The target is a glutaredoxin domain-containing protein from Asteroideae.

Target sequence: MSNTKIDDSFSDQWQQWAALSFGYQTALRVKNMVFERPVVVFSKSSCILSHTVKSLFNDFGVNPTIYELDEIARGREIEQALSVLGCSTLPTVFIGGELVGGANEIMSLQLKSGLKPMLIRAGALWV

Starting nanobody, numbered sequentially like the target: QVQLQESGGGLVQAGGSLRLSCAASGNIKDIFAIGWYRQAPGKEREFVAAIMLSGYGNYADSVKGRFTISRDNAKNTVYLQMNSLKPEDTAVYYCASDSSDYWGQGTQVTVSS

Predicted starting complex, target first:
């Protein structure tokens, strides 16, 4: 039966992801994490690309929320959940709750002038 | 698998300069960033600088304006030019990449007052 109360494409995508994952609570935790702040980065403390990604956002005056998965409770579960989304490498960046990808994807958006509009849409920058 | 080889460390007086090198070999096609960390005795390893394949460089606040990272794509080598060195820059410097999960021996930099 179709549920028309949940017809937001974001909501449908997250529900489908949670249904594919044995870790339903982990998927909900990740959803809450990525919607709580405008820019969310999942990383590990030794990841050199996380410093690069942080620097790129700082160049816009945006301070991303960074979760070091090797330092937080159940970080391995979150990493596994991200891999189900197709995010097998870190860092993994979300803007406005949307998966963008890693450092290469962020750099590609920067070169195409797509990053600033996405940050504005997410409330990380003001016009 | 990627192999990283550090070189160029040494003893230098405060205010002096050194140039570190990191030569990359192996499966370098998957490397998007190469950079440097450092660790002084009794301290945690800290980020120093990194450079992306595109040439975008980023630096720890403590070294901005004094250190410059660069790369020679033809030689697959990254350089850290360290100017205006201070005693607090004394550390073992480690090269790292986004595909490397381990640390080498590093190269010792000692800055005397």
């Amino acid at each position: 039966m179709s549920n028309t109360k949940i017809d937001d494409s974001f909501s449908d995508q997250w529900q489908q992801w949670a249904a594919l994952s044995f870790g339903y609570q982990t998927a909900l935790r990740v959803k809450n994490m990525v919607f709580e702040r405008p820019v969310v980065v999942f990383s590990k403390s030794s990841c050199i690309l996380s410093h690069t990604v942080k620097s790129l956002f700082n160049d816009f005056g945006v301070n991303p929320t960074i979760y070091e998965l090797d330092e937080i409770a159940r970080g391995r579960e979150i990493e596994q959940a991200l891999s189900v989304l197709g995010c097998s490498t870190l860092p993994t960046v979300f803007i406005g709750g949307e998966l963008v990808g890693g450092a290469n994807e962020i750099m590609s958006l920067q070169l195409k002038s797509g990053l600033k509009p996405m940050l504005i849409r997410a409330g990380a920058l003001w016009v | 698998q990627v192999q990283l080889q550090e070189s160029g460390g040494g003893l230098v007086q405060a205010g002096g300069s050194l140039r570190l090198s990191c030569a990359a070999s192996g499966n370098i096609k998957d490397i998007f960033a190469i950079g440097w960390y450092r660790q002084a005795p009794g301290k945690e390893r800290e980020f120093v600088a990194a450079i992306m394949l595109s040439g975008y460089g980023n630096y720890a606040d403590s070294v901005k304006g004094r250190f410059t990272i660069s790369r020679d794509n033809a030689k697959n080598t990254v350089y850290l030019q360290m100017n205006s060195l201070k005693p607090e820059d004394t550390a073992v410097y480690y090269c790292a990449s986004d595909s490397s999960d381990y640390w080498g021996q590093g190269t010792q930099v000692t800055v005397s007052s």

All structures and effects on binding described here are computed by a model, not measured.

## Step 1: G35R and S97A

In terms of binding the target, G35R with S97A presumably makes the nanobody inferior to the template, the best design so far. Binder G35 in CDR1 and S97 in CDR3 both graze target I48, and the variant has no reliable docking position. A long, charged arginine may not fit beside that hydrophobic residue, although the two substitutions cannot be judged separately.

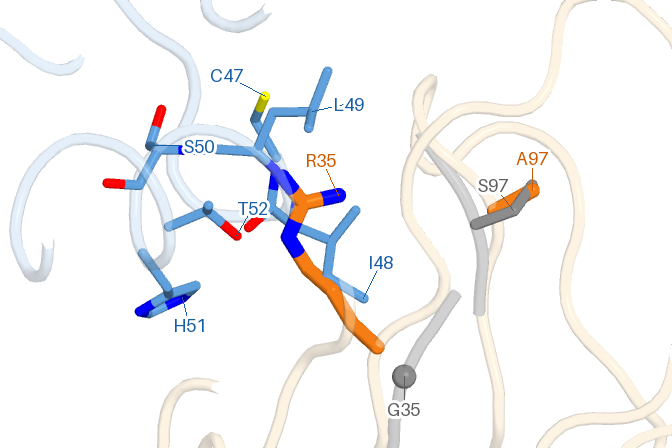
G35R and S97A, overlaid on the template's pose near target I48, with old side chains in gray, new ones in orange and target residues in blue. Only one of the repeated predictions is pictured each time, with dashes for its possible hydrogen bonds; only those that persist from model to model count as bonds in the text.

## Step 2: Y56W

According to the structural model, Y56W decreases binding. In CDR2, binder Y56 lies against target T52, S55, L56 and M107 and hydrogen-bonds to S55 and D59. The tryptophan variant cannot be placed with confidence. Aromatic character alone seems insufficient, since indole is larger than the tyrosine ring and lacks its hydroxyl.

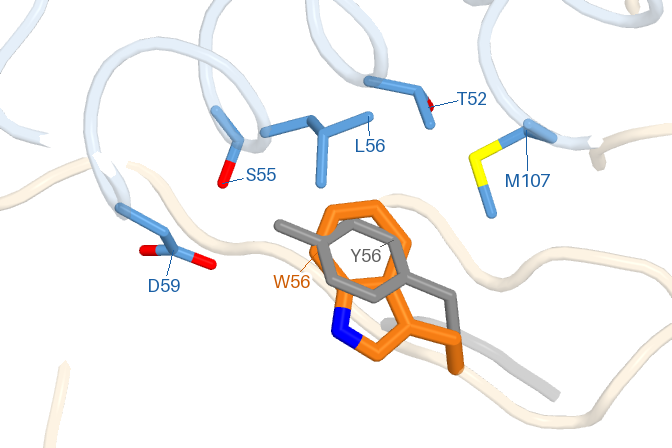
Y56W beside target T52, S55, L56, D59 and M107.

## Step 3: F32M

F32M is a predicted gain for binding. In CDR1, the phenylalanine rests against target N104, while methionine keeps that contact and also reaches target L49. A flexible, nonpolar chain probably follows this surface better than a rigid ring. The variant becomes the template.

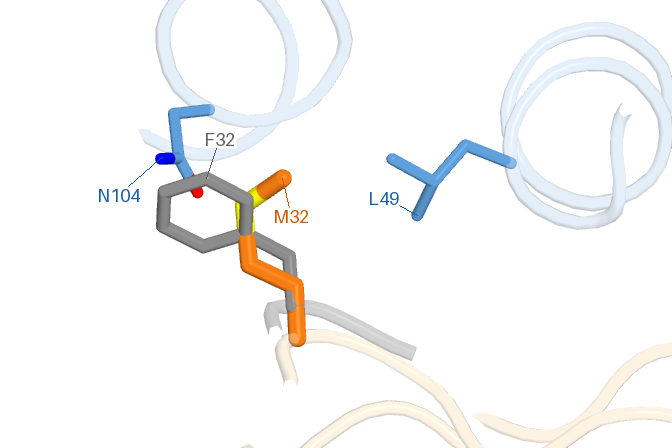
F32M with target L49 and N104.

## Step 4: S54G and N58F

With S54G and N58F in CDR2, the nanobody is expected to associate far less readily than the template, and no dependable complex emerges. Binder S54 only brushes target M107, but N58 sits against target T52 and S55 and hydrogen-bonds to T52 and the H51 backbone. Phenylalanine adds bulk and cannot make these side-chain bonds, which makes it the likelier cause.

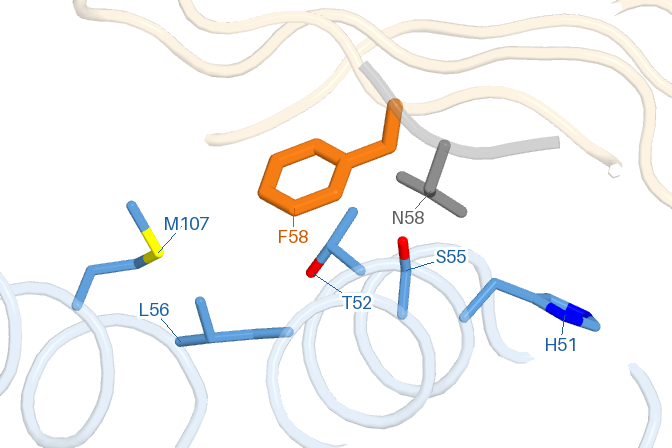
N58F near target H51, T52 and S55.

## Step 5: S54T, Y56D, G57I and D98Y

Given S54T, Y56D, G57I and D98Y, predicted binding drops sharply, and the pose is uncertain. Binder S54 and G57 have little or no target contact, whereas D98 in CDR3 leans on target L49. Aspartate at 56 removes a well-packed ring and could bring negative charge near target D59, though any of the substitutions may contribute.

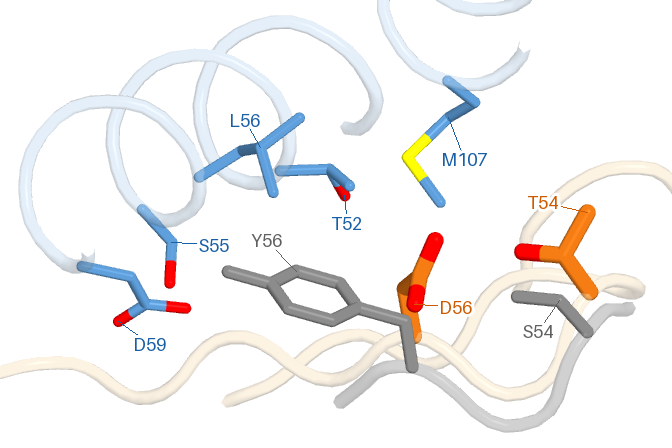
Y56D and S54T, overlaid on the template's pose near target S55, D59 and M107.

## Step 6: I34M and Y56L

The I34M, Y56L variant is modelled to bind far less tightly than the template and finds no settled orientation. Binder I34 in CDR1 has only marginal contact with target I48. Y56, besides its packing, hydrogen-bonds to target D59, S55 and the backbones of S55 and L56. Leucine is hydrophobic but has no polar tip, which may explain the loss.

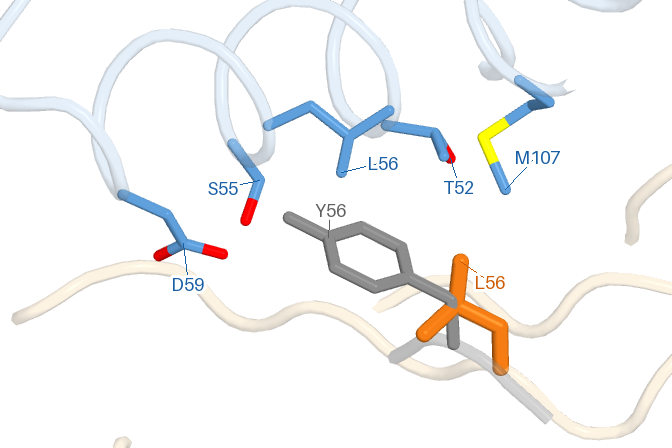
Y56L among target T52, S55, L56, D59 and M107.

## Step 7: I34V and Y56E

As a binder, the I34V, Y56E variant is presumably much inferior to the template. Its placement is unresolved. Valine only trims a residue that skims target I48, so suspicion falls on glutamate, which offers no ring to target L56 and M107 and may repel target D59.

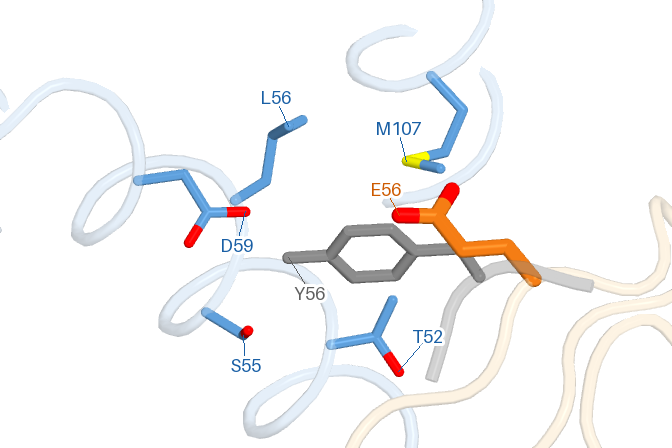
Y56E near target L56, D59 and M107.

## Step 8: L53K and S99H

The model indicates that L53K with S99H increases binding. Neither binder position, in CDR2 and CDR3 respectively, touches the target steadily before or after the change, so the contacts do not explain the gain. Both substitutions enter the template.

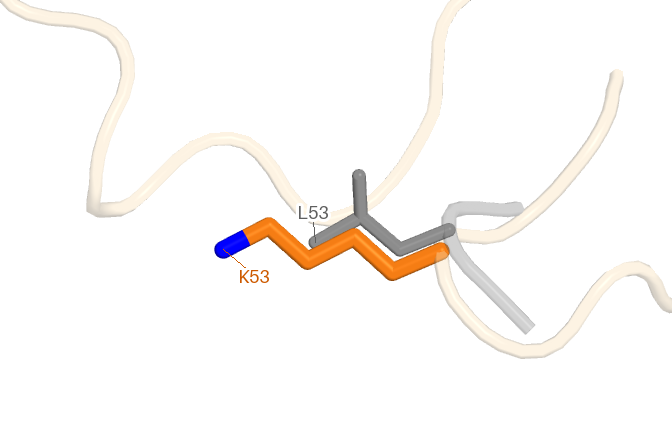
L53K, with no target residue close enough to be drawn.

## Step 9: A33V

A33V is a large predicted loss for binding. In the template, binder A33 in CDR1 lightly touches target I48 and L49, and with valine no credible pose is found. Hydrophobic neighbours might seem to invite a larger nonpolar residue, but there is apparently too little room for the branched side chain.

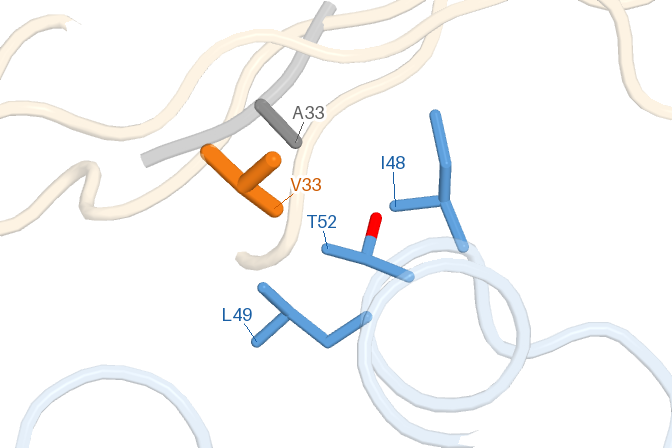
A33V next to target I48, L49 and T52.

## Step 10: M52F, N58S, S97R and S100G

Carrying M52F, N58S, S97R and S100G, the nanobody should associate more readily than the template, according to the model. Binder F52 in CDR2 covers target L49, T52 and M107 as methionine did, and its ring plausibly suits this largely nonpolar patch. S58 gives up the asparagine's hydrogen bonds and only skims target H51, T52 and S55. R97 grazes target I48 as serine did, and G100 comes into light contact with target S46 and I48.

Elsewhere, binder K53 gains a hydrogen bond to target N104, binder A33 settles against target L49, and binder A96 takes up packing against target I48 as binder A50 loses it. No single substitution can be credited, and all four are carried forward.

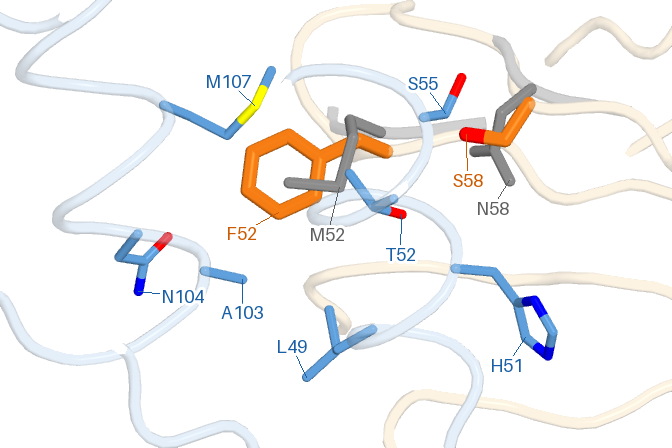
M52F and N58S with target L49, H51, T52, S55 and M107.

## Step 11: Y56S and G57R

With Y56S and G57R, computed binding falls steeply, leaving no trustworthy pose. Serine retains a hydroxyl but is probably too short to reach target D59 or cover target L56 and M107. Arginine also adds bulk where binder G57 just brushes target S55.

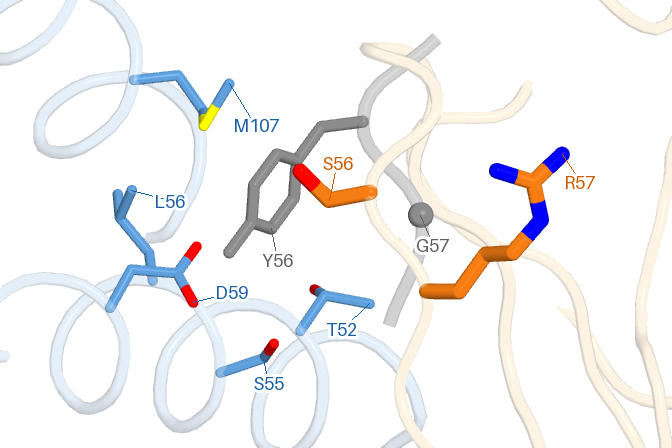
Y56S and G57R near target S55, L56 and D59.

## Step 12: G35L, Y56A, R97T and G100D

The variant with G35L, Y56A, R97T and G100D is predicted to bind much less tightly than the template, and its docking is uncertain. Alanine strips binder position 56 of both ring and hydroxyl. The other three positions all border target I48, where leucine could crowd the interface and aspartate would put a charge beside a nonpolar surface.

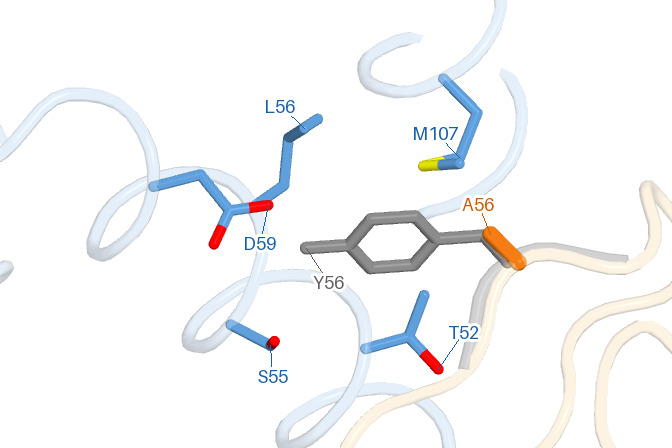
Y56A, overlaid on the template's pose near target T52, S55, L56, D59 and M107.

## Step 13: G35K, K53Y, D98E and G100S

Together, G35K, K53Y, D98E and G100S presumably leave the binder far inferior to the template, with no well-defined complex. Binder D98 lies against target L49 and forms backbone-to-backbone hydrogen bonds with target I48 and L49. Glutamate keeps the charge, but its extra length might disturb this close approach. The variant also replaces the lysine bonded to target N104 and two glycines beside target I48, so the cause remains open.

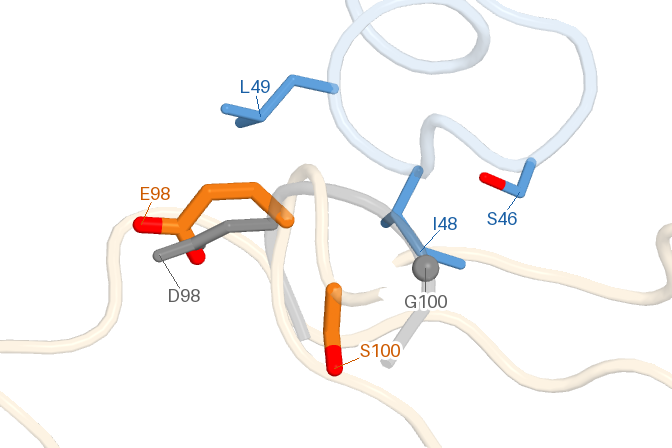
D98E and G100S, overlaid on the template's pose near target S46, I48 and L49.

## Step 14: Y56L and D98M

In the model, Y56L with D98M greatly decreases binding, and the binder's position is indeterminate. Leucine again lacks the hydroxyl that tyrosine presents to target S55 and D59. Methionine might seem a good partner for target L49, but aspartate may help shape the CDR3 backbone that bonds there.

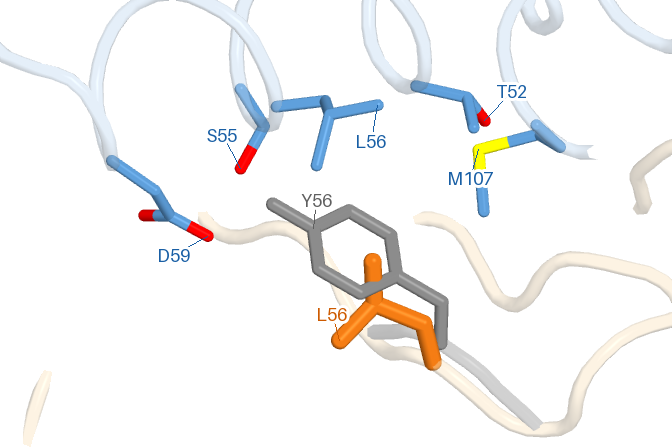
Y56L, overlaid on the template's pose near target S55, L56 and D59.

## Step 15: F52A, K53N, D98N and H99G

The combination of F52A, K53N, D98N and H99G is a heavy predicted loss for binding and yields no convincing pose. Alanine removes the ring covering target L49, T52 and M107, and asparagine at 53 may fall short of target N104. In the template, binder H99 hydrogen-bonds through its backbone to target S46 and also bonds to the target L90 backbone. Glycine there, next to a neutralized position 98, could loosen CDR3.

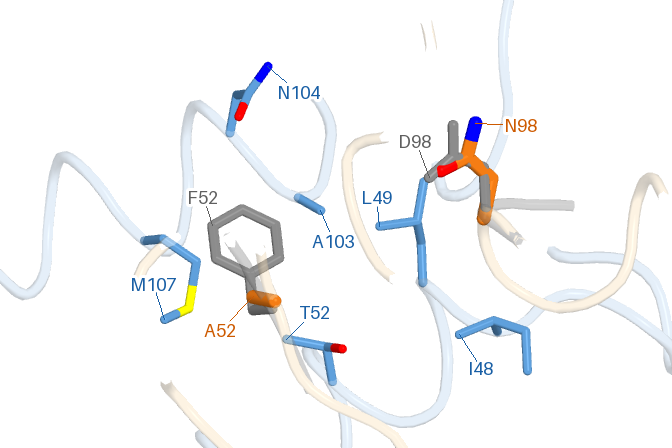
F52A and D98N, overlaid on the template's pose near target I48, L49, T52 and M107.

## Step 16: G57P and R97Y

With G57P and R97Y, the nanobody is expected to associate more readily than the template. Binder P57 loses the glycine's faint contact with target S55, and Y97 grazes target I48 as arginine did. Binder S58 gains a hydrogen bond to the target H51 backbone, while binder A33 no longer packs against target L49. Proline may stiffen CDR2 in a useful shape, but neither substitution is tested alone. Both join the template.

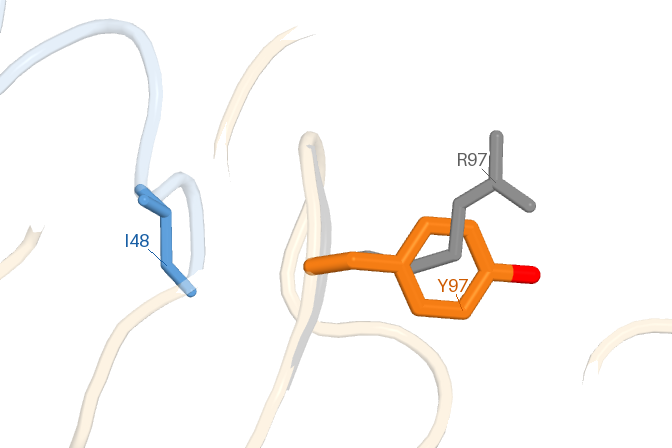
R97Y beside target I48.

## Step 17: G35L, K53E, D98M and H99Q

Given G35L, K53E, D98M and H99Q, modelled binding drops a long way, and no pose is dependable. Leucine adds bulk near target I48, and glutamate reverses the charge of the residue bonded to target N104. The other substitutions alter the CDR3 pair that holds target S46, I48, L49 and L90. The damage may well be shared.

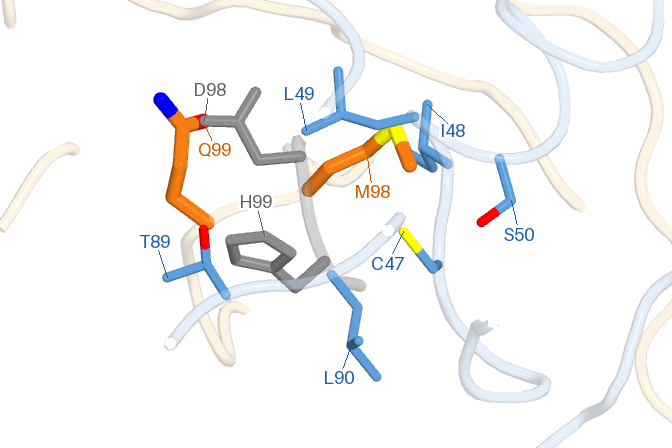
D98M and H99Q, overlaid on the template's pose near target I48, L49 and L90.

## Step 18: S58Q and D98I

The S58Q, D98I variant is computed to bind far less tightly than the template and cannot be docked reliably. Glutamine may be too long to reproduce the serine's bond to the target H51 backbone. Branched isoleucine could distort the binder backbone where it pairs with target I48 and L49.

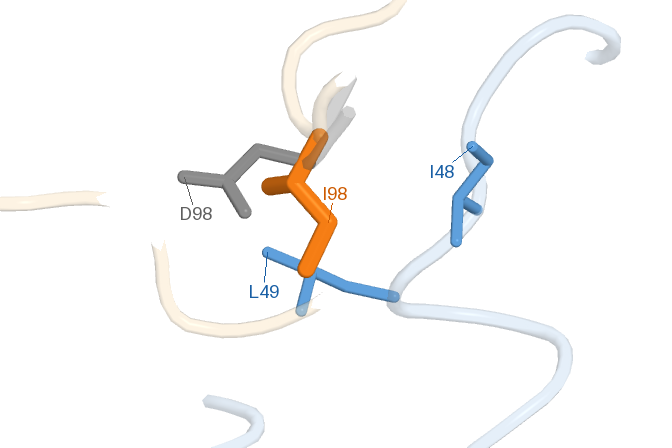
D98I, overlaid on the template's pose beside target I48 and L49.

## The resulting design

The best design is that of step 16, carrying F32M, M52F, L53K, G57P, N58S, S97Y, S99H and S100G. Its modelled interface is confident, and its predicted binding is far better than that of the starting nanobody.

Final sequence: QVQLQESGGGLVQAGGSLRLSCAASGNIKDIMAIGWYRQAPGKEREFVAAIFKSGYPSYADSVKGRFTISRDNAKNTVYLQMNSLKPEDTAVYYCAYDHGDYWGQGTQVTVSS

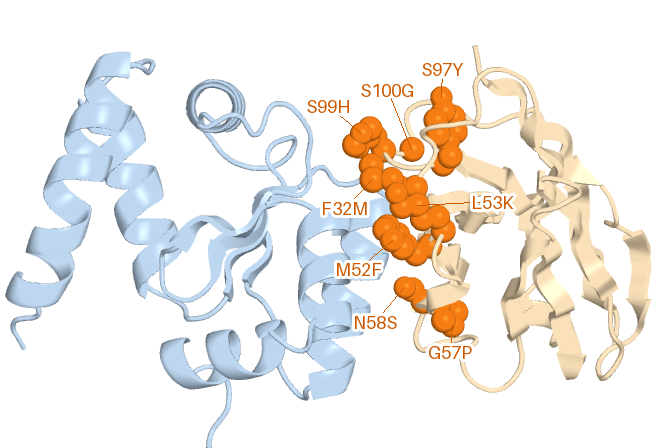
The final complex, with the target in pale blue, the binder in pale orange and side chains that differ from the start as orange spheres.

The predictions favor nonpolar cover for target L49, T52, A103 and M107, supplied by phenylalanine at binder position 52 and, at L49, a flexible methionine at 32. They favor tyrosine at 56, whose ring and hydroxyl together suit target S55, L56, D59 and M107. Around this core, the best design has a small polar residue at 58 for the target H51 backbone and lysine at 53 for target N104. Binder D98 and H99 anchor CDR3 to target S46, I48, L49 and L90, largely through backbone hydrogen bonds. Framework Y37 meets target S46 and I48, and framework F47 meets target H51, though neither is varied.

The clearest changes to avoid are replacing binder Y56 and enlarging A33. Enlarging G35, replacing D98 and placing a large residue at 58 are also disfavored, with less certainty because each is only seen alongside other substitutions.